# A nanobody against a viral tail protein, mutation by mutation

The starting design is a nanobody (VHH) that rests its CDR1 and CDR3 loops against the strands and loops of a tail protein from a viral metagenome.

Target sequence: MAEGSVTVTTAATLIVAANPGREELVIESDTAFLWGITSSLATTNGINLAANDMLIFSTDARSYKGPVYGIVGSSTAHVHYVEILRQ

Starting nanobody: QVQLQESGGGLVQAGGSLKLSCTASGLTRYLHTMGWFRQIARKKREFVASITRGGGSTNYLDSVKGRFIISRDDAKNTLYLQMNSLKPEDTAVYYCAAGRGIRAENLEKNADYWGQGTQVTVSS

In silico complex, binder last:
């Protein structure tokens, strides 16, 4: 299990890197932010995650193992994650 | 596919103490936050306390802070609530809850699994 936090800014910010051993990834913040799966993330193409909502990439057999990026339109968001790895 | 089972409720005099337990079973690997809620008669269920896996952060209802202590034993999949300095106002059915949220504050709004409840009665 790996965990951490990232300060997401007005530039596309890597929250968590690709990890082929990932079985689950949970991401949340007390501040709304936009997320995406490439470094091309912008405020015009990101997917909204509302404050205190959870973004979950969970395995049934094919969990998403790639990177996740965040961006905000202004200020910052403190984004927390937990990554469960294959045993 | 997660089951939560509470125990430890009962009758206690005001000023006394009780320790509640909750054992989680089933697909518990993905439960990052656990906690306690209570149902006081004729009121909405209210959040009491929560704790993250590994005990890294906790959150408490203001009226119980300093009197109640939440803890967990991740090896046993067991959650505890030590309740001290009990008051008649603490009389309620206490529910164990769990969720996939990773911040202690998240459980209040995002509890996914619930136990059946255990009665705590505080007499004056």
């Amino acid at each position: 299990m790996a965990e951490g936090s990232v300060t997401v800014t007005t530039a596309a910010t890597l929250i968590v890197a690709a990890n082929p051993g990932r079985e689950e990834l949970v991401i949340e913040s007390d501040t709304a932010f936009l997320w995406g799966i490439t470094s091309s993330l912008a405020t015009t193409n990101g997917i909204n995650l509302a404050a205190n909502d959870m973004l979950i990439f969970s395995t049934d057999a094919r969990s998403y193992k790639g990177p996740v990026y965040g961006i905000v339109g202004s200020s910052t968001a403190h984004v927390h994650y937990v990554e469960i790895l294959r045993q | 596919q997660v089951q939560l089972q509470e125990s430890g409720g009962g009758l206690v005099q005001a000023g006394g103490s009780l320790k509640l337990s909750c054992t989680a079973s089933g697909l518990t690997r993905y439960l990052h936050t656990m906690g306690w809620f209570r149902q006081i008669a004729r009121k909405k269920r209210e959040f009491v306390a929560s704790i993250t896996r590994g005990g890294g952060s906790t959150n408490y209802l203001d009226s119980v802070k300093g009197r109640f202590i939440i803890s967990r034993d991740d090896a046993k999949n067991t959650l505890y609530l030590q309740m001290n300095s009990l008051k008649p106002e603490d009389t309620a059915v206490y529910y164990c809850a769990a969720g996939r949220g990773i911040r202690a504050e998240n459980l209040e709004k995002n509890a996914d699994y619930w136990g059946q409840g255990t009665q705590v009665t505080v007499s004056s």

All structures and outcomes here are computational predictions, untested by experiment. Numbering runs sequentially along each chain and follows no antibody scheme.

In CDR1, R29 forms a salt bridge with target E23, while Y30 and H32 meet target E24 and I84. In CDR2, R53 leans on target M1. In CDR3, R100 pairs with target E24, and I102 nestles among target V26, E28, H80, Y81 and V82. Binder R103 and N106 engage target E28 and N52, and binder N110 meets target N52 and M54.

## H32→N/R100→K/N106→S/N110→H

What happens when these four polar residues are exchanged for other polar ones?

The mutant outperforms the start in silico and becomes the best design so far. K100 keeps the salt bridge to target E24, H110 still meets target N52 and M54, and S106 retains only a hydrogen bond to target E28. N32 gives up the bond to target E24, and R103 loses its salt bridge to target E28. Meanwhile, K109 gains one with target D53, and Y30 reaches target T59. No single mutation can be credited.

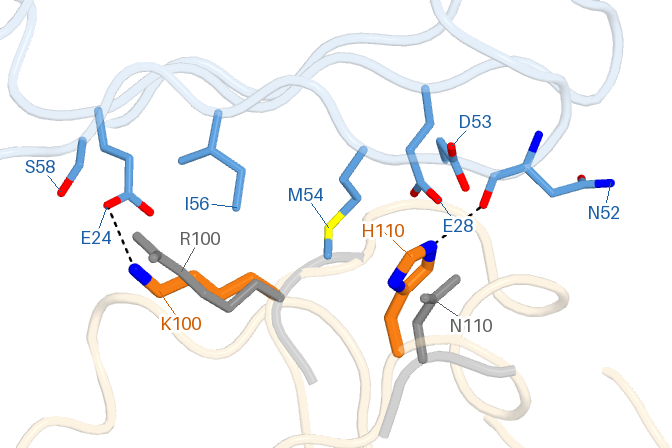
R100→K and N110→H near target E24, N52, D53 and M54, with old side chains gray, new ones orange and target residues blue. Throughout, dashed lines are the polar contacts of just the one model drawn; the text goes by what most predictions agree on, which may be fewer bonds.

## Y30→K/R53→D/S106→F/K109→Y

How does the design respond to redistributed charges and aromatic rings?

It becomes a far poorer predicted binder, with no reliable placement on the target. Previously, Y30 and S106 hydrogen-bonded to target E23 and E28 respectively, R53 touched target M1, and K109 paired with target D53. Removing several partners of acidic residues may be the cause.

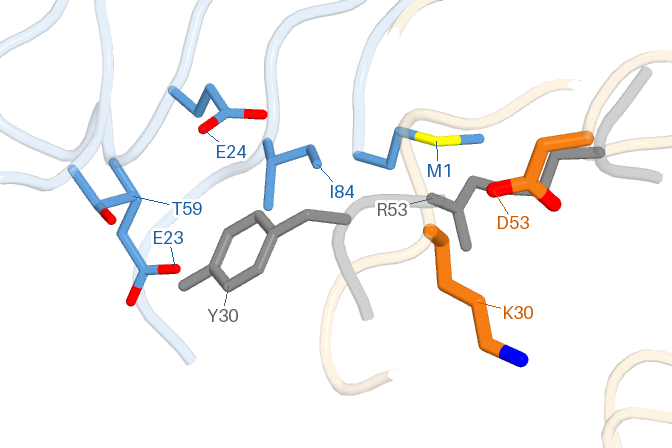
Y30→K and R53→D, overlaid on the earlier pose, near target M1, E23 and E24.

## D112→A

Does trimming an aspartate from CDR3 matter?

D112→A is predicted to stabilize the complex and is carried forward. Neither side chain contacts the target steadily, though binder H110 now also rests against target D53. The benefit may be indirect, perhaps from shedding negative charge opposite an acidic surface.

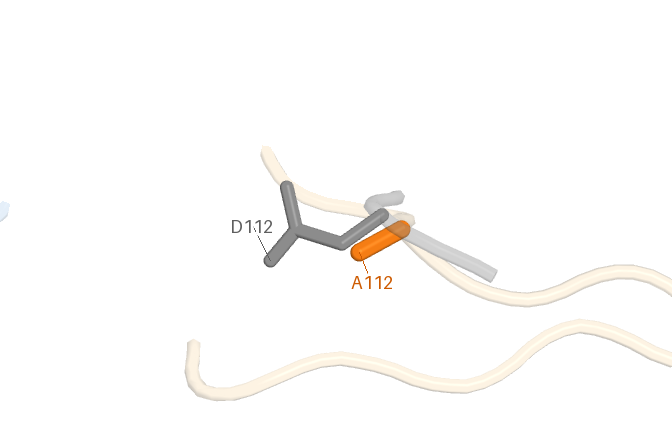
D112→A, with no target residue near enough to draw.

## R29→S/K100→R/I102→F/H110→N

What if two reversions accompany a serine at 29 and a phenylalanine at 102?

This mutant is far inferior by the score, and its position is uncertain. R100 and N110 both fit in the starting design, so suspicion falls on the others. Serine cannot replace R29's salt bridge to target E23, and phenylalanine may crowd I102's site by target V26 and V82.

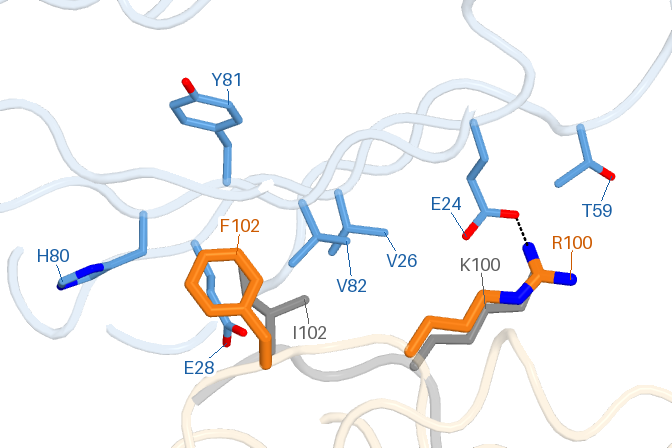
I102→F and K100→R near target E24, V26, H80 and V82.

## N32→S/I102→M/S106→G/H110→N

How does methionine at 102 fare alongside three smaller residues?

The combination underperforms heavily in silico and finds no dependable pose. Methionine is hydrophobic but lacks the branched shape that I102 sets against the target's strands, and glycine removes the S106 hydroxyl that bonded to target E28. Both could loosen CDR3, though neither is tested alone.

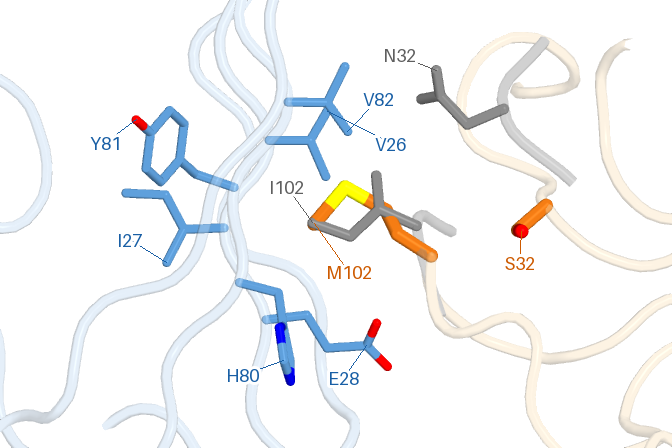
I102→M and N32→S near target V26, E28 and V82.

## L107→F

What does an aromatic ring do in place of this CDR3 leucine?

L107→F gives a better predicted binder and joins the best design so far. Neither residue holds a steady target contact, and binder K109 stops resting on target N52. The contacts do not explain the gain, although the ring might support the loop's shape.

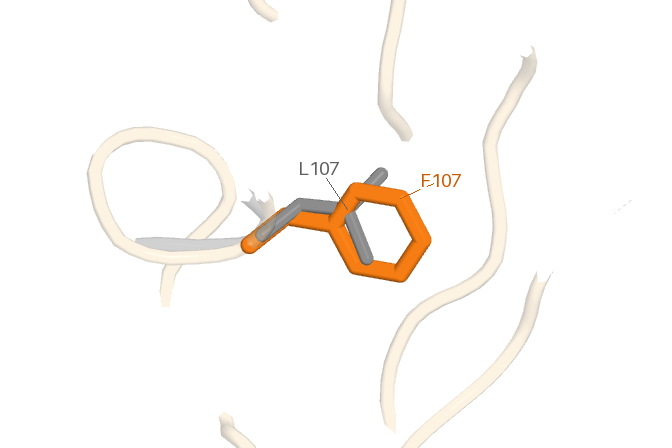
L107→F, with no target residue within drawing range.

## R53→S/G101→F/S106→N/H110→L

What comes of two more hydrophobic residues in CDR3, together with two polar substitutions?

The set is predicted to destabilize the complex greatly, and no clear arrangement emerges. G101 only grazed target E28 and M54, where a ring may lack room. Leucine's side chain also cannot hydrogen-bond, whereas H110 bonded to the backbone of target N52.

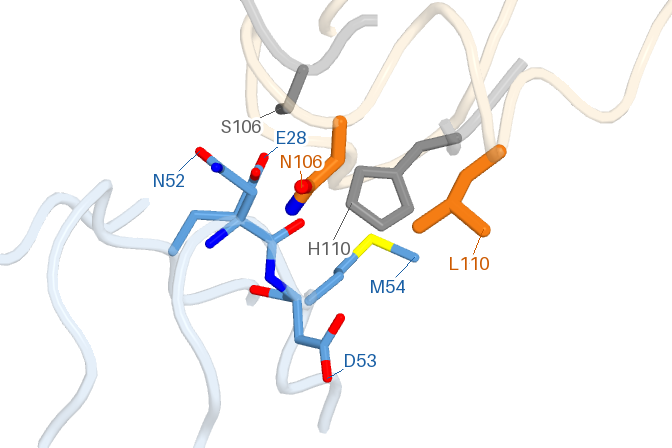
H110→L and S106→N, overlaid on the earlier pose, near target E28, N52, D53 and M54.

## Y30→N

How does a small amide compare with tyrosine at 30?

Y30→N is inferior by the score. Tyrosine hydrogen-bonded to target E23 and lay across target E24, T59 and I84. Asparagine bonds to and touches only target E24, against which binder K100 no longer packs. The ring's broader coverage probably matters.

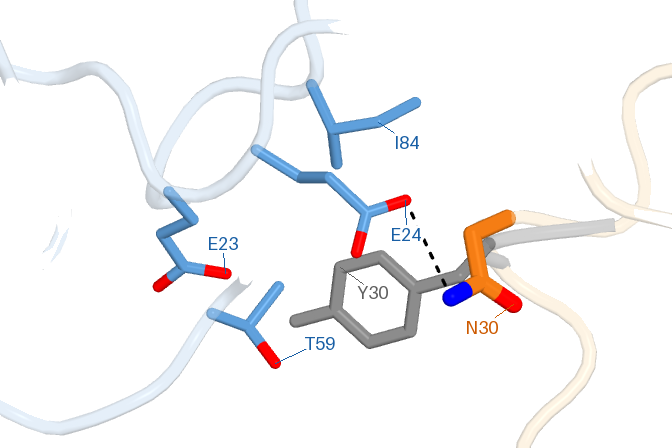
Y30→N near target E23, E24, T59 and I84.

## Y30→Q/R53→Y/G101→P/S106→P

What follows when CDR3 takes two prolines while positions 30 and 53 also change?

Predicted binding is much poorer, with no trustworthy pose. The mutant gives up Y30's ring against target I84 and S106's hydroxyl at target E28. Prolines also restrict the backbone and might distort the loop carrying I102.

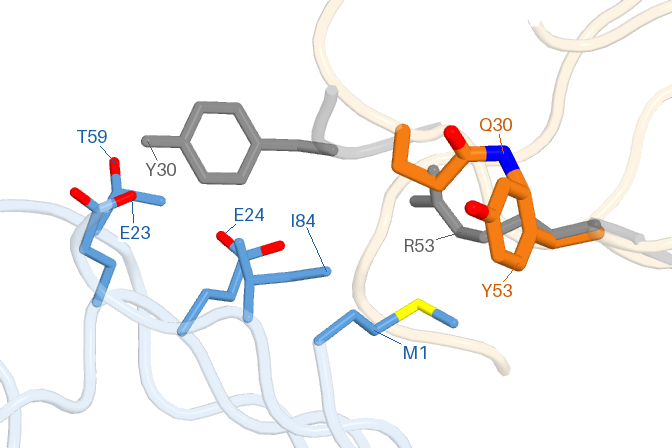
Y30→Q and R53→Y, overlaid on the earlier pose, near target M1, E23 and I84.

## R29→L

What is the effect of making position 29 hydrophobic?

R29→L underperforms by a wide margin in silico. Arginine formed a salt bridge with target E23, bonded to the backbone of target L85 and rested on target Q87. Leucine merely brushes target I84. This single mutation suggests that arginine's charge and reach anchor CDR1.

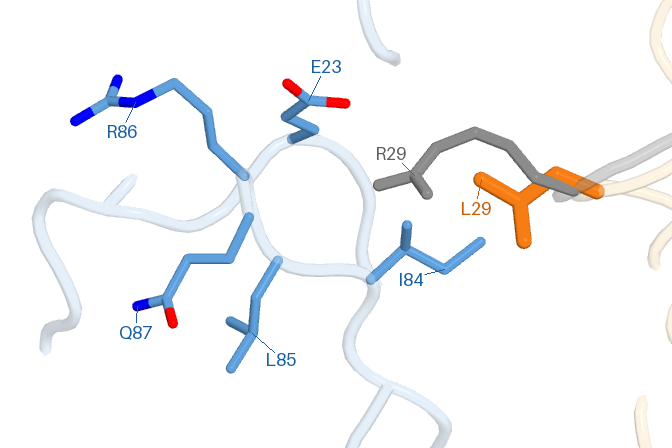
R29→L near target E23, I84, L85 and Q87.

## R53→Y/G101→Q/I102→Y/R103→F

How does the interface take three new aromatic rings and a glutamine?

By the score it is far inferior, and the binder cannot be placed with confidence. I102 and R103 both made backbone hydrogen bonds to target E28. Changing three consecutive residues may displace that backbone, and it removes a positive charge beside target E28 and D30.

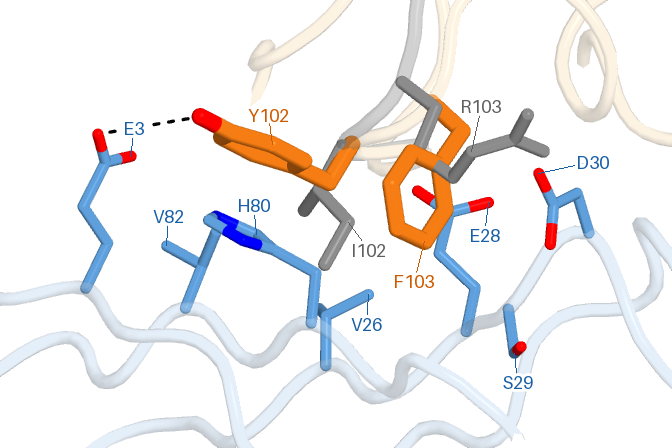
I102→Y and R103→F near target V26, E28, D30 and H80.

## R103→Y

What does tyrosine do at 103 when nothing else changes?

R103→Y is predicted to destabilize the complex severely, leaving the pose unresolved. Arginine lay along target E28, D30 and H80 and hydrogen-bonded to target N52. Even without its original salt bridge, a flexible, positive side chain seems to suit this acidic patch better than a neutral ring.

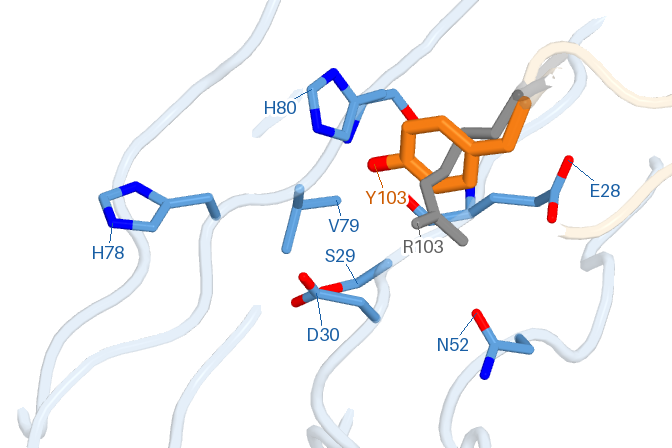
R103→Y, overlaid on the earlier pose, near target E28, D30, N52 and H80.

## G101→L

What happens when the glycine at 101 becomes leucine?

The result is a much poorer predicted binder with a different pose. Glycine lightly touched target E28 and M54. Leucine instead sits against target V26, E28, H80, Y81 and V82, the site that binder I102 occupied. The original arrangement may have no room for bulk at 101.

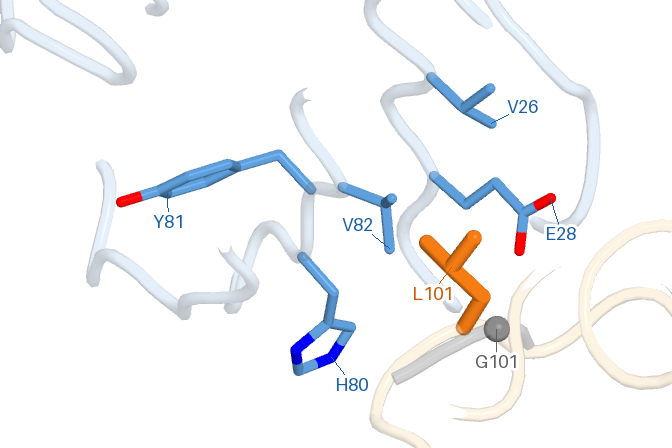
G101→L, with the old binder overlaid on the new pose, near target V26, H80 and V82.

## R29→I/Y30→F/K100→Q/G101→P

How does the binder fare with two fewer charges, one fewer hydroxyl and a proline?

It underperforms sharply in silico and has no settled orientation. R29 and K100 supplied the salt bridges to target E23 and E24, which neutral replacements cannot form. The change at 29 might suffice, given R29→L, but the effects are not separated.

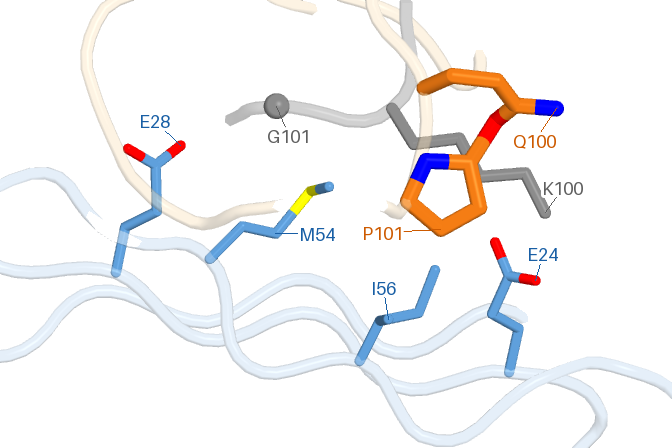
K100→Q and G101→P, overlaid on the earlier pose, near target E24, E28, M54 and I56.

## R29→F/Y30→K/I102→F/R103→S

What if charge and ring trade places in CDR1 while 102 grows and 103 shrinks?

A large destabilization is predicted, and the new contacts cannot be read reliably. The arginines that faced target E23 and E28 are gone. Single mutations at 29, 30 and 103 each proved costly, so several losses may add up.

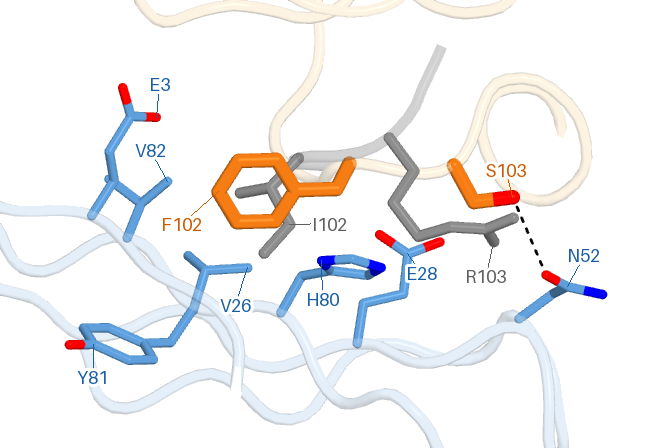
I102→F and R103→S near target V26, E28, N52 and H80.

## Y30→F/R53→G/I102→T/S106→P

How does threonine serve at 102, with mutations at 30, 53 and 106?

This mutant is a far poorer predicted binder, without a credible pose. Threonine is branched like isoleucine but smaller and polar, so it probably covers target V26 and V82 less well. The binder also loses the hydroxyls of Y30 and S106, residues that bonded to target E23 and E28.

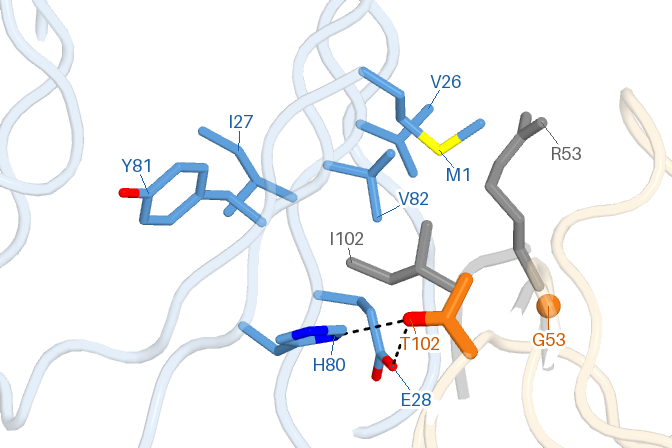
I102→T and R53→G near target M1, V26, H80 and V82.

## Y30→I/N32→Y/R103→S/S106→H

What results from moving tyrosine from 30 to 32 and serine from 106 to 103?

The mutant is markedly inferior by the score, and its placement is unclear. Serine is too short to span R103's contacts with target D30 and N52. Tyrosine may also crowd the spot where N32 skimmed target V26, V82 and I84.

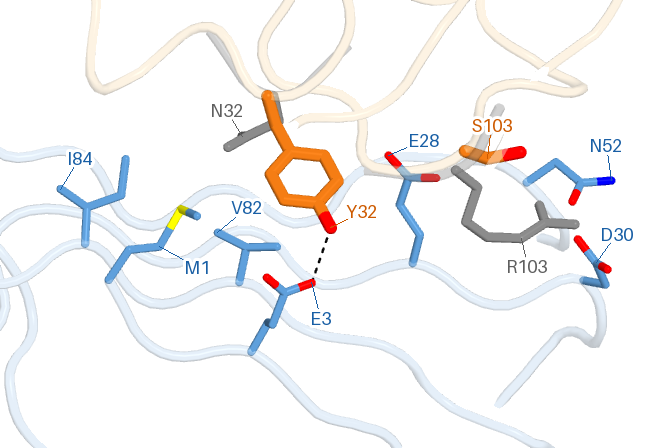
R103→S and N32→Y near target E28, D30, N52, V82 and I84.

## H32→N/R100→K/N106→S/L107→F/N110→H/D112→A

Which design comes out best overall?

The one with these six mutations far outperforms the start in silico, and its interface is predicted with confidence.

Final sequence: QVQLQESGGGLVQAGGSLKLSCTASGLTRYLNTMGWFRQIARKKREFVASITRGGGSTNYLDSVKGRFIISRDDAKNTLYLQMNSLKPEDTAVYYCAAGKGIRAESFEKHAAYWGQGTQVTVSS

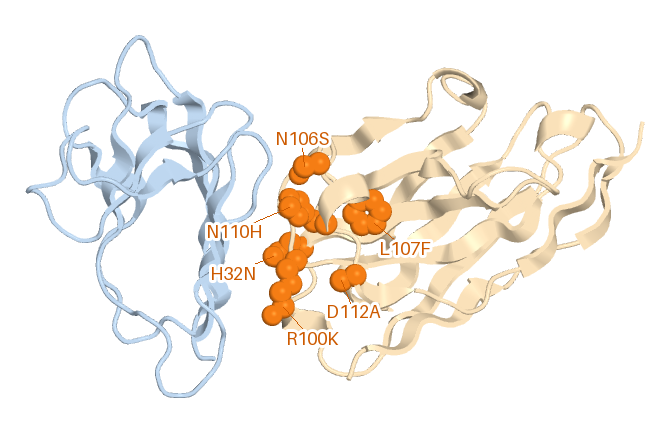
The final complex, with the target pale blue, the binder pale orange and side chains that differ from the start as orange spheres.

What does this target want from a binder?

The predictions favor positive side chains facing its acidic residues: R29 at target E23, K100 at target E24, R103 beside target E28 and D30, and K109 at target D53. Single mutations support R29 and R103 most directly, along with the broad ring of Y30 and the small size of G101.

At the center, they favor a branched hydrophobic residue, I102, against target V26, H80, Y81 and V82, with S106 and H110 hydrogen-bonding nearby. These three positions change only in combinations, so their preferences are less certain. F107 and A112 help without steady target contact.

The predictions argue against replacing the arginines at 29 and 103 with hydrophobic or aromatic residues, shrinking Y30, adding bulk at 101, or making several drastic interface mutations at once.